The target is PTS sugar transporter subunit IIA from Mesorhizobium: MISPILEEEDISLDLVTKGKQSALSKIGIRIARRGGLDEQVVLRGLFDRERLGSTGIGHGVAIPHALLDTISSPLALLTRLAQPVDFDGPDDDPVDLIYAVLWPRSATSAFLPVLSRTCRLLRAPEVRERIRQAASADEVLAILDTDPIAGSSTNSHASAVGRGSVMPKEYSDA

The starting design is a 73-residue helical minibinder: SDEDDEVFMKLIQNIPFFARNPKGAKALLKLFVRWNRAEDDPEERAKVKRELRKLEKKYPEYAKIIEGAMKAQ

Computed backbone of the complex, before any changes:
Amino acid sequence: MISPILEEEDISLDLVTKGKQSALSKIGIRIARRGGLDEQVVLRGLFDRERLGSTGIGHGVAIPHALLDTISSPLALLTRLAQPVDFDGPDDDPVDLIYAVLWPRSATSAFLPVLSRTCRLLRAPEVRERIRQAASADEVLAILDTDPIAGSSTNSHASAVGRGSVMPKEYSDA
Amino acid sequence: SDEDDEVFMKLIQNIPFFARNPKGAKALLKLFVRWNRAEDDPEERAKVKRELRKLEKKYPEYAKIIEGAMKAQ
């Protein structure tokens, strides 16, 4: 099952932005550059999806996403904002945590299960608070190294057999 | 939770891929939620699987997404 694989450079902490449009633009440009993609294609995909209804999921979290023809594997970027922004989400909480996802239109089989797990992970209050308090991108990666967001790639690299890793605790948090 | 499931369905149902067939997308997302809730209920899983196969016949474009949903435990 394909899923996004996040690296340290895919975590942006304390991003300064003026509002929702500025946040999406900065995030879209960065994820496009990370993937070697046309910035205008990525931005159009993200804004076209957002125009159909906010990707906010409550509690200060948003999951902007786009299905694209120009990629063969998913890309993601997790951003913590320096200041929360209005995102027109389902509650009145402004957003400070943004998990942006670009998904290949050609490979949709994992899309529902991966986004469902991502949404549930980020709706867990302990997860949000740990990300908000994190001092480094490596700490955020460790928090996310449970299932769909961090993917399987970090388990061997991070010596995932360690009993204190977030992976076992994250599964029991359900 | 029911609230988490509702949030997820609202997040996904508006993407352009699903918006082309809104009735089919809504049916798929409801069955996906039932499938996930029935992790320890083989009888309910069998019922949901039958409904997913019917949906696949009506909307063949969902075949790969349906396959992926049933493989996700």

The site combines a hydrophobic helix face (target Phe111, Leu112, Leu115) with a neighboring patch around target Arg49, Ile57 and His65. Binder helix 1 lays Val7, Phe8, Leu11 and Ile12 across this surface, while its Glu3, Asp4 and Asp5 pair with target Arg120 and Arg123. Binder helices 3 and 5 approach around target Leu112 and Pro113.

All structures and binding outcomes here are computed predictions, not measurements. Swaps are always in the binder, and each variant is built on and compared with the current lead, initially the starting design.

For the Lys54→Ala/Gly68→Ala variant, the prediction is a loss of binding. Neither alanine, in helix 4 or 5, holds a steady contact, though Gly68 used to graze target Ser109 and Pro113. Binder Leu11, Leu29 and Phe32 each lose some contact, so the cost may be indirect.

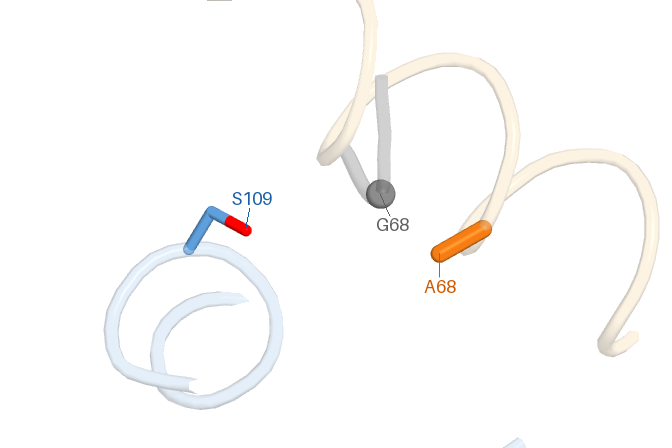
Gly68→Ala beside target Ser109, with the old residue gray, the new one orange and the target blue. In every panel, a dashed line is a polar contact in that particular model; the text goes by what most predictions agree on, which may be fewer bonds.

The binder is altered by Phe32→Ser/Ala69→Leu, and its modeled grip loosens. From helix 3, Phe32 covers target Leu112, Pro113 and Ser116, which the small, polar serine fails to reach. Leu69 only skims the target, as alanine did.

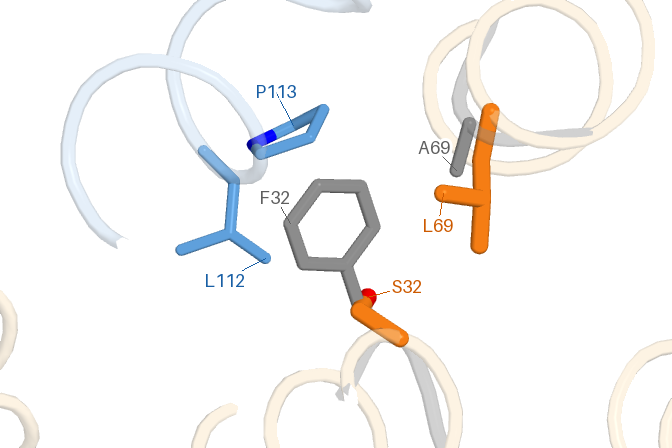
Phe32→Ser/Ala69→Leu near target Leu112 and Pro113, with the old binder overlaid on the new pose.

The Phe32→Val/Gly68→Ala variant is expected to bind less strongly. Valine is hydrophobic but also loses the ring's contacts, suggesting that reach matters here. Ala68 merely brushes target Met1.

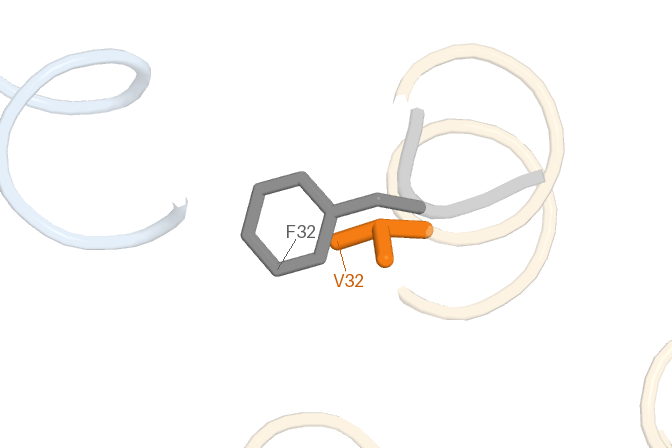
Phe32→Val, with the old binder overlaid on the new pose and no target residue close enough to draw.

Modeling Leu11→His/Lys64→Val shows greatly impaired binding. His11 keeps leucine's place among target Thr55, Ile57, Ile63 and His65 and adds hydrogen bonds to the target backbone, while Val64 settles against target Ser109. The contacts don't explain the loss, though burying a polar ring may cost more than those bonds repay.

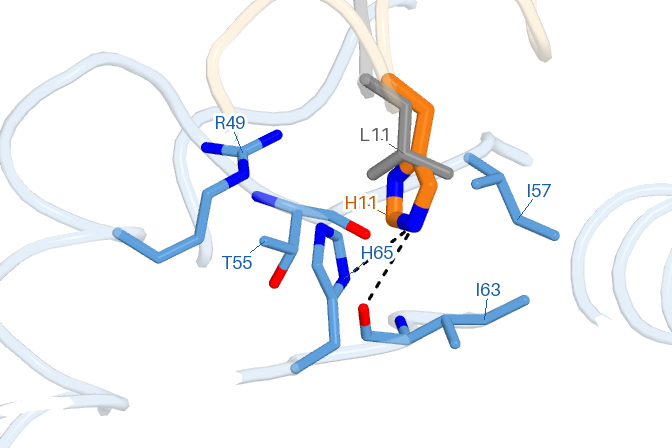
Leu11→His among target Arg49, Thr55, Ile57, Ile63 and His65.

With Ile15→Leu/Phe32→Val, computed binding falls below the current lead's. Ile15, in the loop after helix 1, rests against target Arg49, His65 and Phe111, which the differently branched leucine hardly reaches. Val32 retains only target Leu112, so both swaps may contribute.

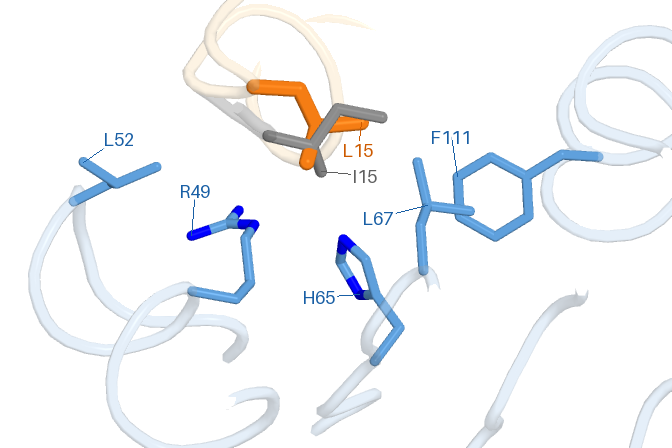
Ile15→Leu with target Arg49, Leu52, His65, Leu67 and Phe111.

Making Gly68→Ser/Ala72→Gly loosens the predicted grip sharply. Without its methyl group, position 72 loses target Met1 and Pro113, and Ser68 offers little contact in return. Glycine may also fray the end of helix 5.

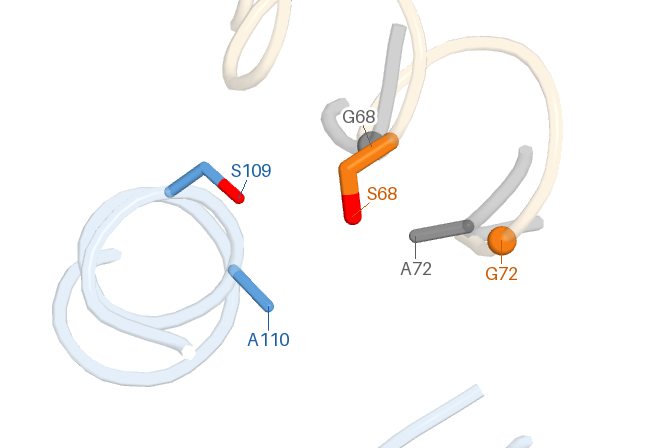
Gly68→Ser/Ala72→Gly near target Ser109 and Ala110, with the old binder overlaid on the new pose.

The Glu3→Gln/Phe17→Ile variant is predicted to bind far less strongly. Neutral glutamine cannot keep the salt bridge to target Arg123, and Ile17 in helix 2 gives up a faint touch on target Leu67. Lost charge pairing is a plausible cause, but the swaps aren't separated.

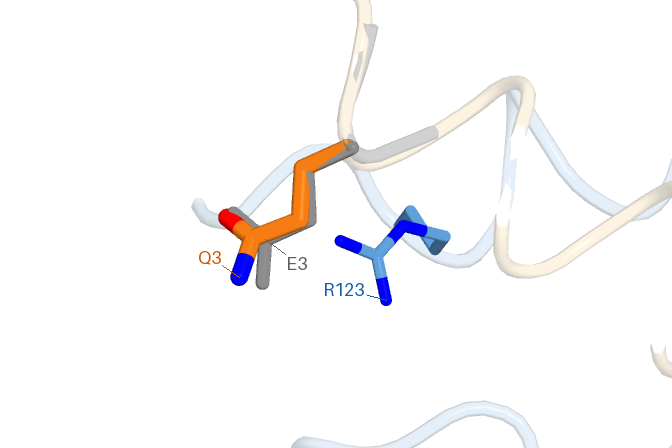
Glu3→Gln beside target Arg123.

What is modeled next is Val7→Ile/Ile15→Met, and it appears to enhance binding greatly. Ile7 keeps target Ile57 and Arg123 and adds Pro90. Met15 keeps target Arg49, His65 and Phe111 and adds Leu67. Both seem to extend nonpolar coverage without sacrificing the existing fit, and the pair is carried forward as the current lead.

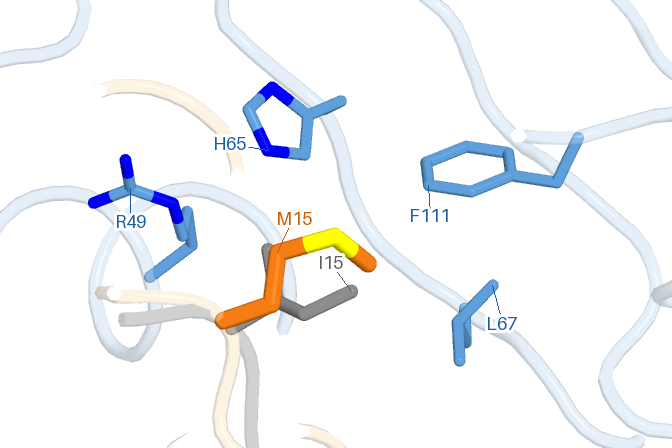
Ile15→Met with target Arg49, His65, Leu67 and Phe111.

For Ile7→His/Lys64→Arg, the computed result is a loss. His7 holds target Pro90 but lets go of Ile57 and Arg123, and the salt bridges from binder Glu3 and Asp5 disappear. A new hydrogen bond from Arg64 to the backbone of target Ser106 apparently cannot compensate.

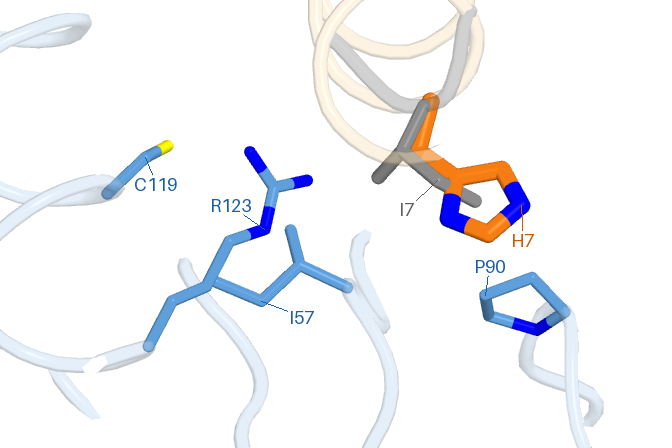
Ile7→His with target Ile57, Pro90, Cys119 and Arg123.

Helix 3 is altered by Phe32→Tyr/Trp35→His, and the predicted grip tightens. Tyr32 keeps only target Leu112, and position 35 has no stable contact before or after, so local contacts don't explain the gain. Subtle reseating might: binder Leu11 reaches target Leu115, and binder Asn14 and Ile65 gain backbone hydrogen bonds to target Arg49 and Ser109, although other contacts lapse. Both swaps join the current lead.

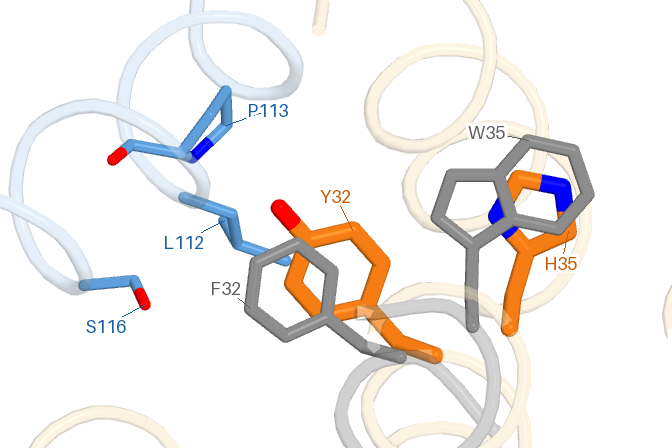
Phe32→Tyr/Trp35→His with target Leu112, Pro113 and Ser116.

The Asn14→Gly/Tyr32→Val variant is expected to bind much more weakly. At the end of helix 1, Asn14 hydrogen-bonds to target Arg49 and lies against Leu52 and Gly53, whereas glycine makes only glancing contact. Val32 nearly loses target Leu112, and binder Ile65 loses its hydrogen bond.

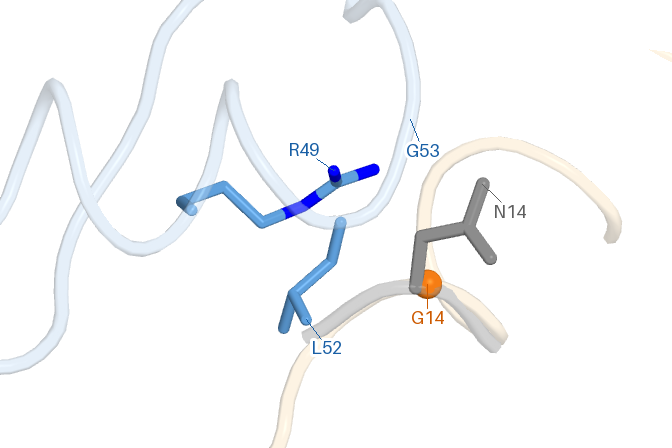
Asn14→Gly with target Arg49, Leu52 and Gly53.

In the model, Glu3→Asp/Phe8→Trp leaves binding about unchanged, so the current lead stays. The shorter Asp3 loses the salt bridge to target Arg123. Trp8 keeps phenylalanine's contacts with target Leu112, Leu115 and Ser116 and adds a hydrogen bond to the Leu112 backbone. The effects may cancel.

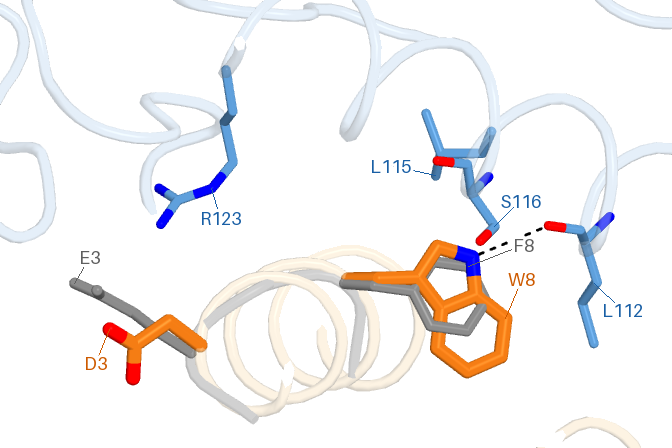
Glu3→Asp/Phe8→Trp with target Leu112, Leu115, Ser116 and Arg123.

For Asn14→Gly/Gly68→Ala, the prediction is parity, and neither swap is kept. This time Gly14 preserves the backbone hydrogen bond to target Arg49, which needs no side chain, while shedding target Leu52 and Gly53. Position 68 still just grazes target Ser109.

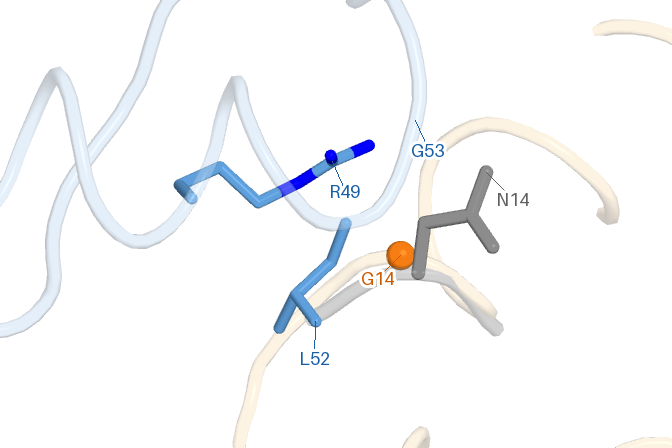
Asn14→Gly beside target Arg49, Leu52 and Gly53.

Introducing Phe8→Ile/Met15→Glu loosens the computed grip. Glu15 gains a salt bridge to target Arg49 and a hydrogen bond to target His65, but abandons target Leu67 and Phe111. Ile8 trades target Leu112 and Leu115 for Cys119 and Arg120. The polar gains seem a poor exchange for hydrophobic coverage.

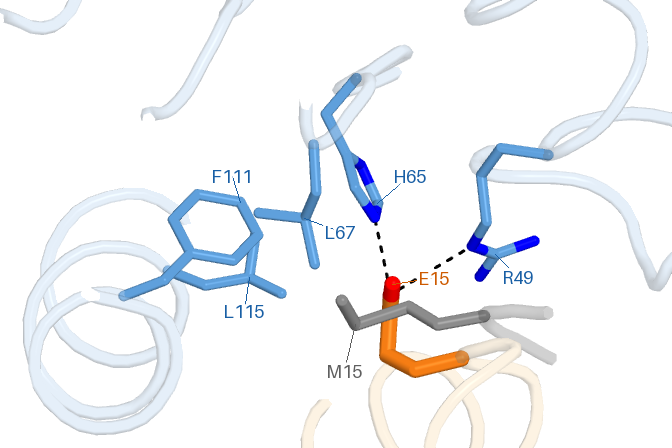
Met15→Glu with target Arg49, His65, Leu67, Phe111 and Leu115.

The Ile12→Met/Ala72→Met variant is predicted to bind far less strongly. Met12 keeps target Leu112 but loses Leu115, and Met72 leaves target Ala110, where alanine sits in the current lead. The whole binder shifts, suggesting that one or both longer side chains fit poorly.

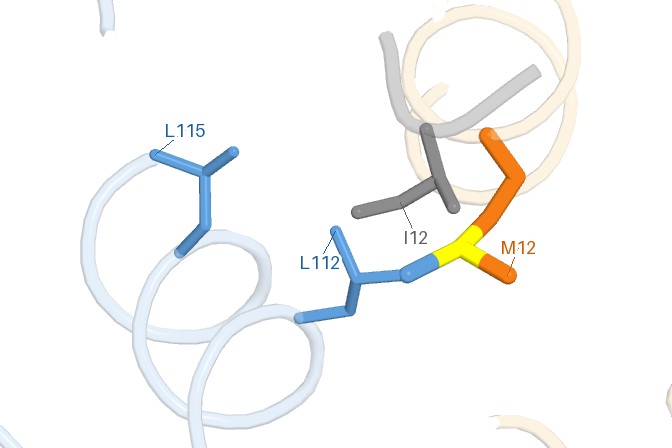
Ile12→Met with target Leu112 and Leu115.

When Gln13→Arg/Asn14→Gly is modeled, binding appears essentially unaffected, and the current lead stands. Neither residue at 13 engages the target, and Gly14 again keeps the bond to target Arg49. This tolerance points toward Val32 in the earlier Asn14→Gly/Tyr32→Val loss, without proving it responsible.

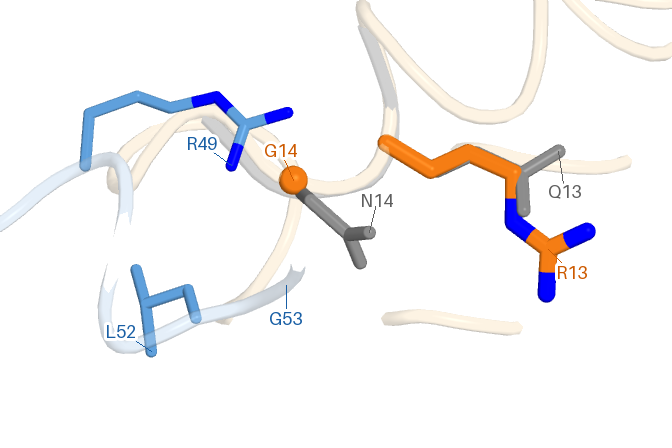
Gln13→Arg/Asn14→Gly with target Arg49, Leu52 and Gly53.

For Asn14→Gly/Ile65→Asp, the computed result is a large loss. In helix 5, Ile65 leans on target Thr108 and makes a backbone hydrogen bond to target Ser109, while aspartate simply rests against Ser109. The binder shifts, position 14 loses its hydrogen bond, and Met15 loses target Leu67. Placing a charge in a nonpolar position is the likelier culprit.

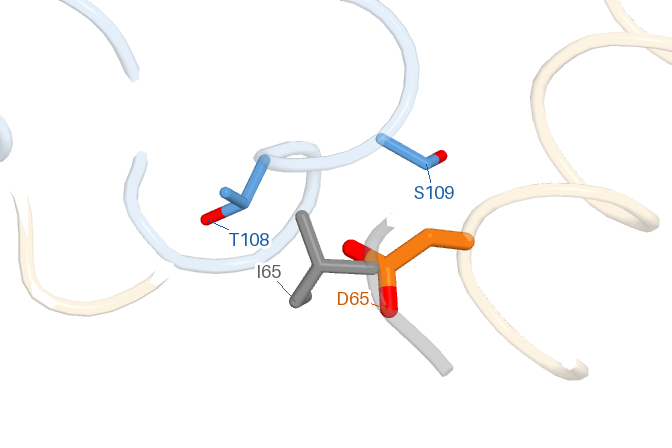
Ile65→Asp with target Thr108 and Ser109.

The binder is altered by Phe8→Trp/Asn14→Trp, and its predicted grip loosens drastically. No reliable placement emerges, so there are no new contacts to interpret. Trp8 was tolerated alongside Asp3, which suggests trouble from bulk at 14, near target Arg49 and Leu52, or from the two large rings together.

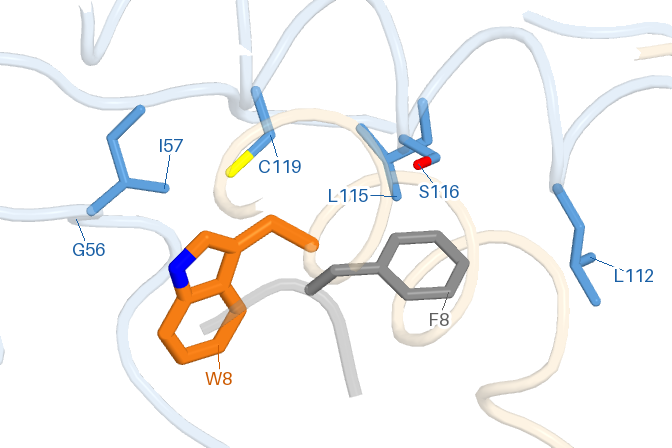
Phe8→Trp overlaid on the earlier design's pose, with target Gly56, Ile57, Leu112, Leu115, Ser116 and Cys119.

The best design overall carries Val7→Ile/Ile15→Met/Phe32→Tyr/Trp35→His, has a confidently modeled interface, and is predicted to bind far better than the start: SDEDDEIFMKLIQNMPFFARNPKGAKALLKLYVRHNRAEDDPEERAKVKRELRKLEKKYPEYAKIIEGAMKAQ

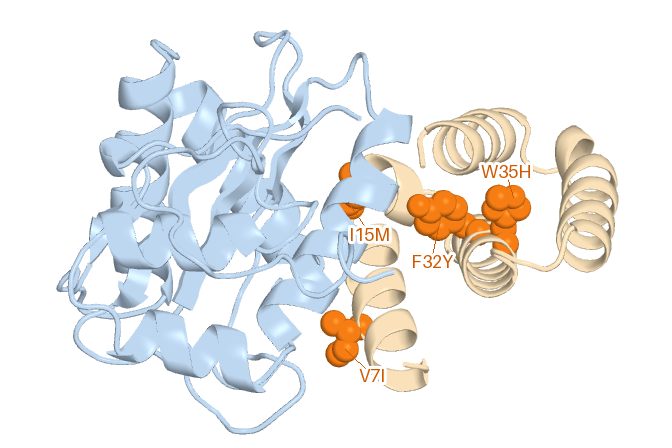
The final complex, with the target pale blue, the binder pale orange and the changed side chains as orange spheres.

For this target, the predictions favor a hydrophobic strip along binder helix 1 and the following loop. That means isoleucine at 7 reaching target Ile57 and Pro90, an aromatic at 8 and isoleucine at 12 over target Leu112 and Leu115, leucine at 11 against target His65, and methionine at 15 extending to target Leu67. At the edge, they favor acidic residues at 3 and 4 facing target Arg123. Support comes from an aromatic at 32 (best as tyrosine together with His35), nonpolar Ile65 and small Ala72. Positions 13 and 14 look more forgiving, provided the backbone bond to target Arg49 survives.

The predictions disfavor polar or charged residues at 7, 11, 15 and 65, even when they add hydrogen bonds, as well as small residues at 32, tryptophan at 14, and glycine or methionine at 72. Since every variant pairs two swaps, these preferences for single positions remain inferences.